# Reshaping an antibody interface with an AraC-type DNA-binding protein

The antibody Fv in this study covered a largely helical surface on an AraC-type DNA-binding protein from Caulobacter sp. UNC279MFTsu5.1. One part of that surface was polar and charged, while the other offered leucine, isoleucine and tyrosine side chains.

Target sequence: MDDNAARPVKSRPGGLAPWQERKVLHHVSEHLGRSIQIRDLAGLTGLSVGHFSRRFRGSFGLTPRAYLIRRRLEYAKTLLMQTPSHLCQIALASGFSDQSHMSRTFQAIVGSTPTRWRRERAPHPTP

Starting antibody: VH: QVQLKQSGPGLVQPGGSLSITCTVSGFSLSNYDMHWVRQSPGKGLEWLGVIDYTGISLYNTPFTSRLSINKDNSKSQVFFKMNSLQSNDTAIYYCARLGVFSPSKMAYWGQGTLVTVSA VL: DIQMTQSPVILSVSPGERVSFSCRASQSIEIDLHWYQQRTNGSPRLLIKYASELLSGIPSRFSGSGSGTDFTLSINSVESEDIADYYCQQRLSFPYTFGAGTKLELK

Folding the sequences together gives this model.
Amino acid sequence: MDDNAARPVKSRPGGLAPWQERKVLHHVSEHLGRSIQIRDLAGLTGLSVGHFSRRFRGSFGLTPRAYLIRRRLEYAKTLLMQTPSHLCQIALASGFSDQSHMSRTFQAIVGSTPTRWRRERAPHPTP
Amino acid sequence: QVQLKQSGPGLVQPGGSLSITCTVSGFSLSNYDMHWVRQSPGKGLEWLGVIDYTGISLYNTPFTSRLSINKDNSKSQVFFKMNSLQSNDTAIYYCARLGVFSPSKMAYWGQGTLVTVSA
Amino acid sequence: DIQMTQSPVILSVSPGERVSFSCRASQSIEIDLHWYQQRTNGSPRLLIKYASELLSGIPSRFSGSGSGTDFTLSINSVESEDIADYYCQQRLSFPYTFGAGTKLELK
């Protein structure tokens, strides 16, 4: 019987440790609608930006930037579907710098413009 | 010190309207989302909606036709209004600061407003 | 909507016993699971955020664990002041949803 097999493992090979993941996810969740700098996330983990980015990808399968965009687009989709809010306000609330930034990112990731996507799915008139 | 103080009526007739004002202190409404939750014997704790820091309101689906959440940042007030109340809307209604997509270091809840819808 | 299922409905224990509360999500909520305590006539009180982070002022006998869909709240040695209802909540996506609660009571 090998007692060493019962020792805790920090994380998957090449990934963030569990405590690093929790700090990063906590920060992202608290600041999603605002500015998030990748270097600040790396600072939470005690890693350089380069090392952080590689380990983040090991844990989440995405770069930190791609992960943030995915999270922001899900919130934007919710607002598009469930509110009559203008696209410029939705962009701000979702953490994008402006409507154009959100629209380009939305098109690239979702496959249609926010306006078209909303028209096809929302139960209310769009502004 | 962060405080959330609620007002509003205690008794509503069926079909009536409910208005609750949540007055906050110790923080700016322009920086935080404000959530509403109710608790009833039949359904327990229910998230009703949020007004985010930018002023966009989002409601839980069953309430979209009869719930309105607004705010006045300069007065530090959030306004909750629900129409067409029935007996199953009897509950304690809370405003809460939970943060954008996450709780803050501390969760702050109002004291609750007991609303009774008489038969 | 993400459904949150808590079990058991009631936990009956003697002081000093270890207890565990189960919460399961209908789909992955990563670590966006939060635990509340509610005593009789009290407002909900956040105990644990992000599955495992105790809030300031919460006794160390409380702990939380889990990720994905399965989460546990534990009290290492129950004290009489811990008699309350306990709720889990997900905040990964709207609408935020709560479990139906577990009542902790004395034998």

Every structure and binding outcome described here was computed rather than measured. Antibody residues carry HC (heavy chain) or LC (light chain) and are numbered sequentially along each chain; unprefixed residues belong to the target. Each mutant was built on, and compared with, the best design so far, called the template.

## 1. HC T54V, HC S102R and LC E30L

HC T54 lay against A93 and made a backbone hydrogen bond to Q89, LC E30 hydrogen-bonded to Y67, and HC S102 had no stable contact. Predicted binding was far weaker, and the template was kept. The mutant could not be placed reliably. Losing the Y67 bond may have mattered, but the three effects could not be separated.

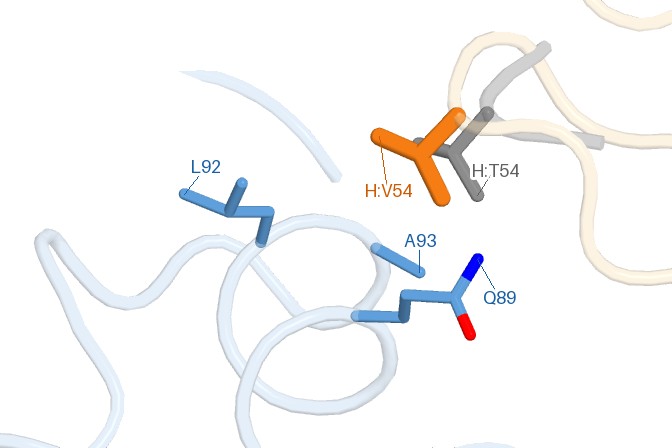
HC T54V near Q89, L92 and A93, with the old side chain gray, the new one orange and target residues blue. The close-ups each come from a single predicted structure, whose polar contacts are dashed; the text counts only contacts that most of the models share.

## 2. LC L92F

In CDR-L3, LC L92 only grazed R71. The modelled interface improved greatly, and this mutant became the template. The phenylalanine packed against R71, and LC E30 gained packing with Y67. A broad aromatic face probably suited the long, flat-ended arginine better than leucine did.

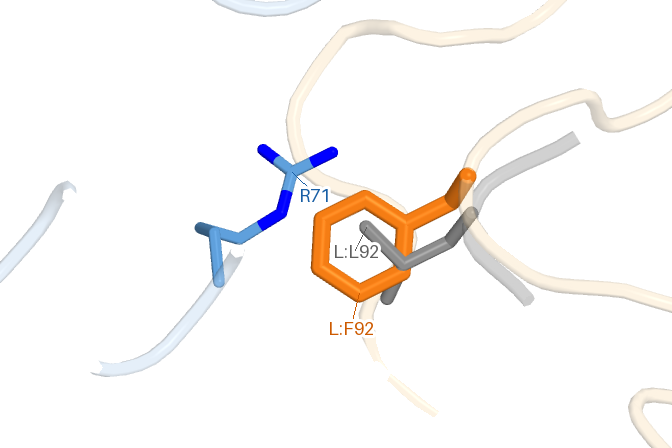
LC L92F beside target R71.

## 3. LC Y50L

LC Y50, in CDR-L2, rested on H26, S29 and target E30, hydrogen-bonding to the last. Leucine was predicted to impair binding severely and was not adopted. It still met H26 and S29 but lost target E30, while CDR-L1 lost contacts with R22 and L25. The tyrosine's reach and hydroxyl probably suited this polar patch.

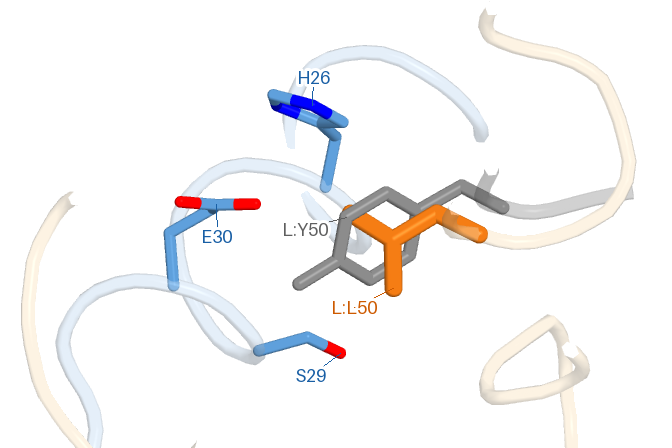
LC Y50L with target H26, S29 and E30.

## 4. HC N31A, HC I56L and LC D32Y

HC N31 made a backbone hydrogen bond to R34, HC I56 nestled among L79, S85, Q89 and I90, and LC D32 hydrogen-bonded to S29. By the model, this mutant was far less likely to bind, so the template stood. No dependable structure emerged. Crowding by the tyrosine or the altered branching of leucine could have contributed.

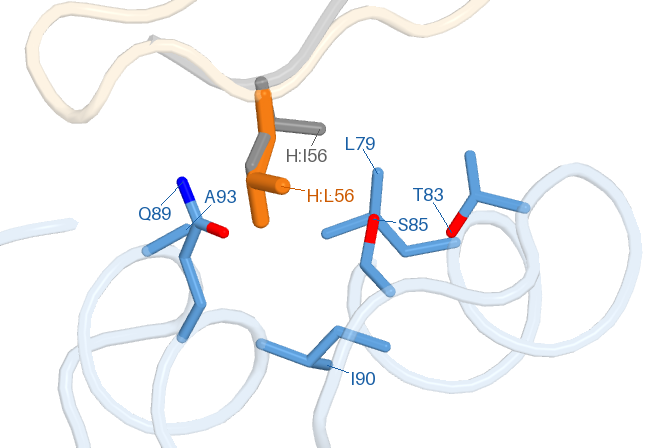
HC I56L among target L79, T83, S85, Q89, I90 and A93.

## 5. LC F92Q

Glutamine replaced the ring that lay against R71. The substitution was expected to reduce affinity sharply, and phenylalanine stayed. Although the binding geometry was uncertain, the result fitted a preference for an aromatic face over either a flexible amide or leucine.

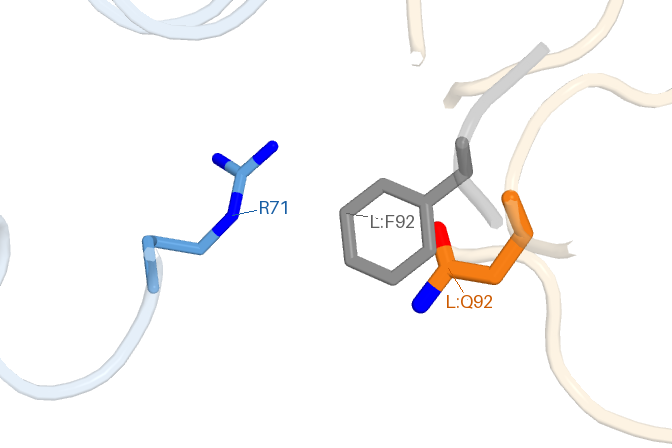
LC F92Q next to target R71.

## 6. HC D52L and HC Y53R

In CDR-H2, HC D52 had only marginal contact with Y75 and A93, while HC Y53 leaned on R34 and hydrogen-bonded to the G33 backbone. Predicted binding became much stronger, and both substitutions entered the template.

HC L52 packed against L79 and HC L58 reached T83, although HC T54 lost its bond to Q89. HC R53 preserved the tyrosine's contacts despite bringing positive charge close to R34. Replacing a carboxylate with leucine beside a hydrophobic patch plausibly helped, but neither substitution was tested alone.

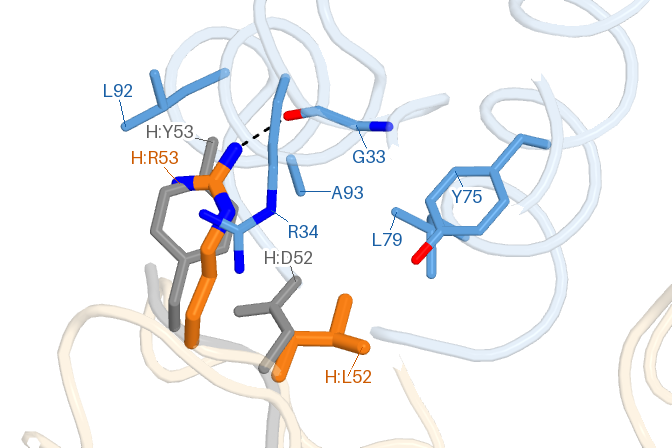
HC Y53R and HC D52L with target G33, R34, Y75, L79, L92 and A93.

## 7. LC I31V and LC F94L

LC I31 contacted R22, L25 and H26, and LC F94 lay on Y75 and T78. The modelled interface deteriorated, and the pair was dropped. Valine no longer reached H26, and leucine merely brushed Y75 and T78. Smaller side chains probably loosened the packing at one or both sites.

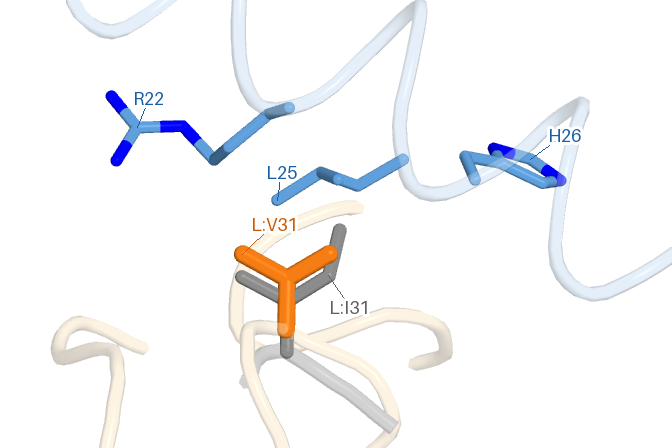
LC I31V facing target R22, L25 and H26.

## 8. HC F101L

HC F101, in CDR-H3, scarcely met target E30. Predicted binding was essentially unchanged, so the template kept phenylalanine. Leucine did settle against that glutamate, but the contact apparently added little.

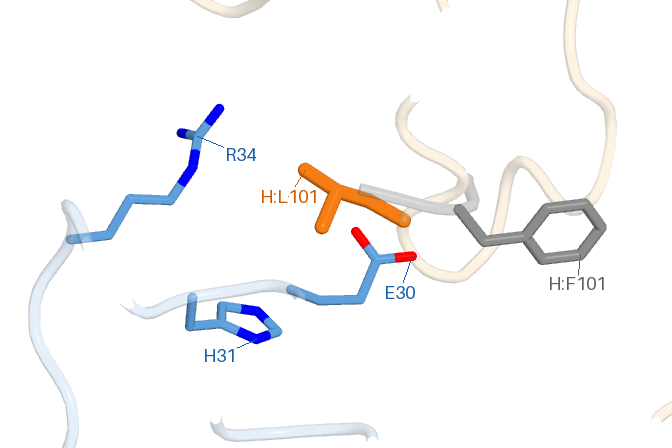
HC F101L near target E30, H31 and R34.

## 9. HC V100P, LC D32S and LC S52A

HC V100 made a backbone hydrogen bond to target E30, LC D32 bonded to S29, and LC S52 skimmed R22. The mutant was about as likely to bind as the template, by the model, and was not carried forward. Proline, which lacks a backbone NH, exchanged the bond for packing on target E30. Serine kept the S29 bond and alanine remained peripheral, which may explain the tolerance.

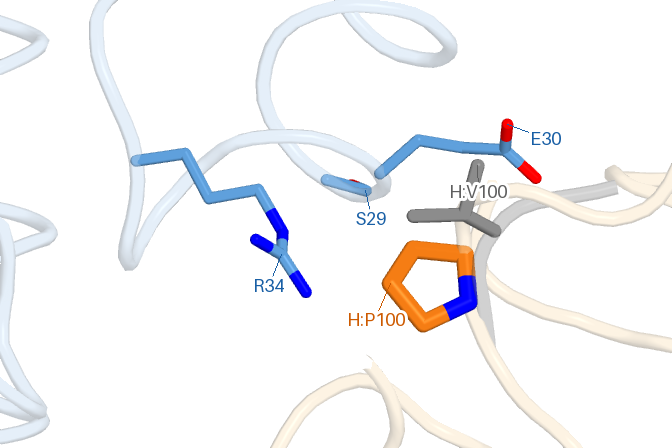
HC V100P with target S29, E30 and R34.

## 10. HC S57H and LC Y50S

HC S57 lightly touched T83, whereas LC Y50 spanned H26, S29 and target E30. Together the substitutions were predicted to impair binding, and neither was retained. Histidine stayed marginal, and serine contacted only H26, forming a hydrogen bond. LC K49 gained packing on H26 and LC R91 a salt bridge to target E30, but these apparently did not make up for the tyrosine.

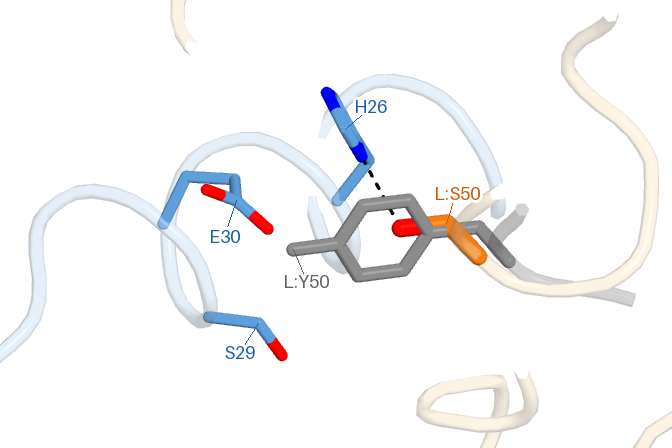
LC Y50S alongside target H26, S29 and E30.

## 11. LC D32Q

LC D32, in CDR-L1, supplied a hydrogen bond to S29. With glutamine, the modelled interface deteriorated badly, and the template was left alone. The bond vanished, as did packing of LC E30 on L25, LC I31 on H26 and LC F92 on R71. Because serine had been tolerated in mutant 9, excess length was a likelier cause than lost charge.

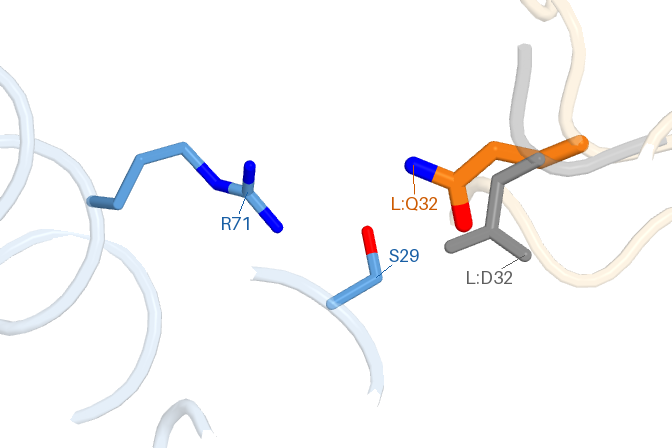
LC D32Q near target S29 and R71.

## 12. HC G99Q, HC V100L and HC F101L

All three CDR-H3 residues faced target E30, HC V100 through a backbone hydrogen bond and the others through faint contacts. The combination was expected to enhance affinity and became the template. HC L100 kept the bond, HC L101 packed against target E30, H31 and R34, and HC Q99 made only glancing contacts. Since HC F101L alone had been neutral, its new neighbours may have positioned it to cover more surface.

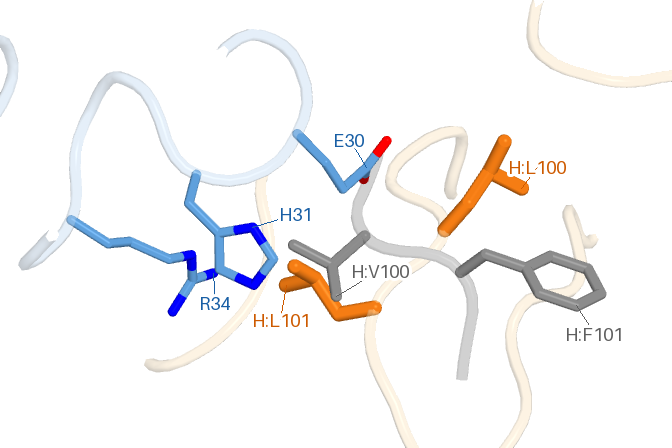
HC F101L and HC V100L with target E30, H31 and R34.

## 13. HC I56N and LC Y50S

HC I56 sat among L79, T83, S85, Q89 and I90, and LC Y50 still covered H26, S29 and target E30. Much weaker binding was predicted, so the template remained. Asparagine traded its predecessor's packing for a hydrogen bond to S85, serine again reached only H26, and LC E53 lost its bond to H26. New packing by HC T54 and LC K49 evidently did not compensate. The setback exceeded that of mutant 10, suggesting a cost for losing isoleucine, although the templates differed.

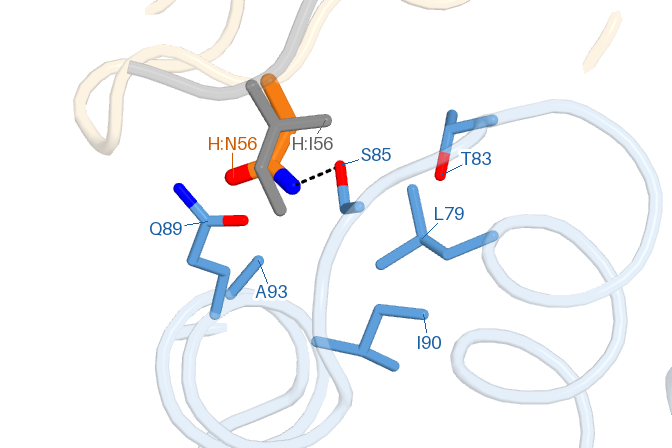
HC I56N among target L79, T83, S85, Q89, I90 and A93.

## 14. HC S30T, HC T54V and LC Y96W

HC T54 touched A93, while HC S30 and LC Y96 had no lasting target contact. Predicted binding hardly moved, and the substitutions were not kept. Valine added packing on target L92 and a backbone bond to Q89, perhaps offset by HC L58 losing Q82 and LC F94 losing T78. The other two positions remained unengaged. This tolerance suggested that HC T54V alone did not explain mutant 1.

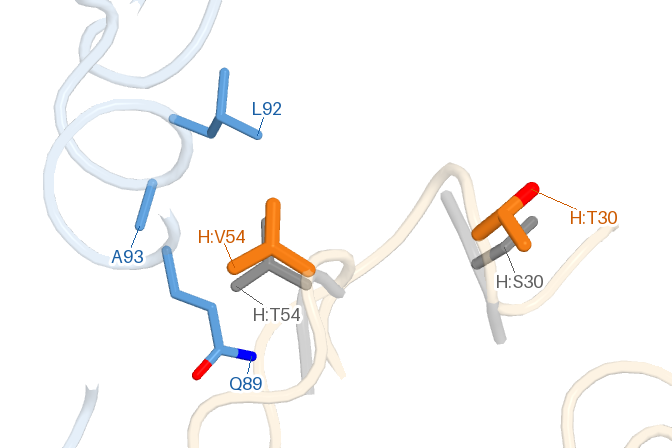
HC T54V and HC S30T, shown with target Q89, L92 and A93.

## What the predictions favor

Mutant 12 was the best design overall, with predicted binding far stronger than at the start and a confidently modelled interface. It carried LC L92F and HC D52L, Y53R, G99Q, V100L and F101L.

Final antibody: VH: QVQLKQSGPGLVQPGGSLSITCTVSGFSLSNYDMHWVRQSPGKGLEWLGVILRTGISLYNTPFTSRLSINKDNSKSQVFFKMNSLQSNDTAIYYCARLQLLSPSKMAYWGQGTLVTVSA VL: DIQMTQSPVILSVSPGERVSFSCRASQSIEIDLHWYQQRTNGSPRLLIKYASELLSGIPSRFSGSGSGTDFTLSINSVESEDIADYYCQQRFSFPYTFGAGTKLELK

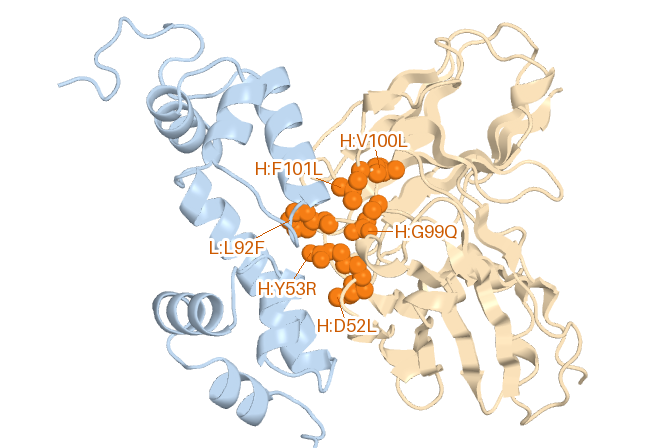
The final complex, with the target pale blue, the antibody pale orange and side chains that differ from the start as orange spheres.

Around L79 and I90, the predictions favor nonpolar packing from HC I56 and HC L52, the latter tested only alongside HC R53 at G33 and R34. They favor aromatic rings at LC 92, against R71, and LC 50, where tyrosine also bonds to target E30. In CDR-H3, they favor HC Q99, L100 and L101 as a set, covering target E30, H31 and R34.

LC 32 appears to need a short hydrogen-bonding side chain for S29. The predictions argue against lengthening it, removing either favored ring, shrinking LC I31 and LC F94 together and, less certainly, making HC 56 polar.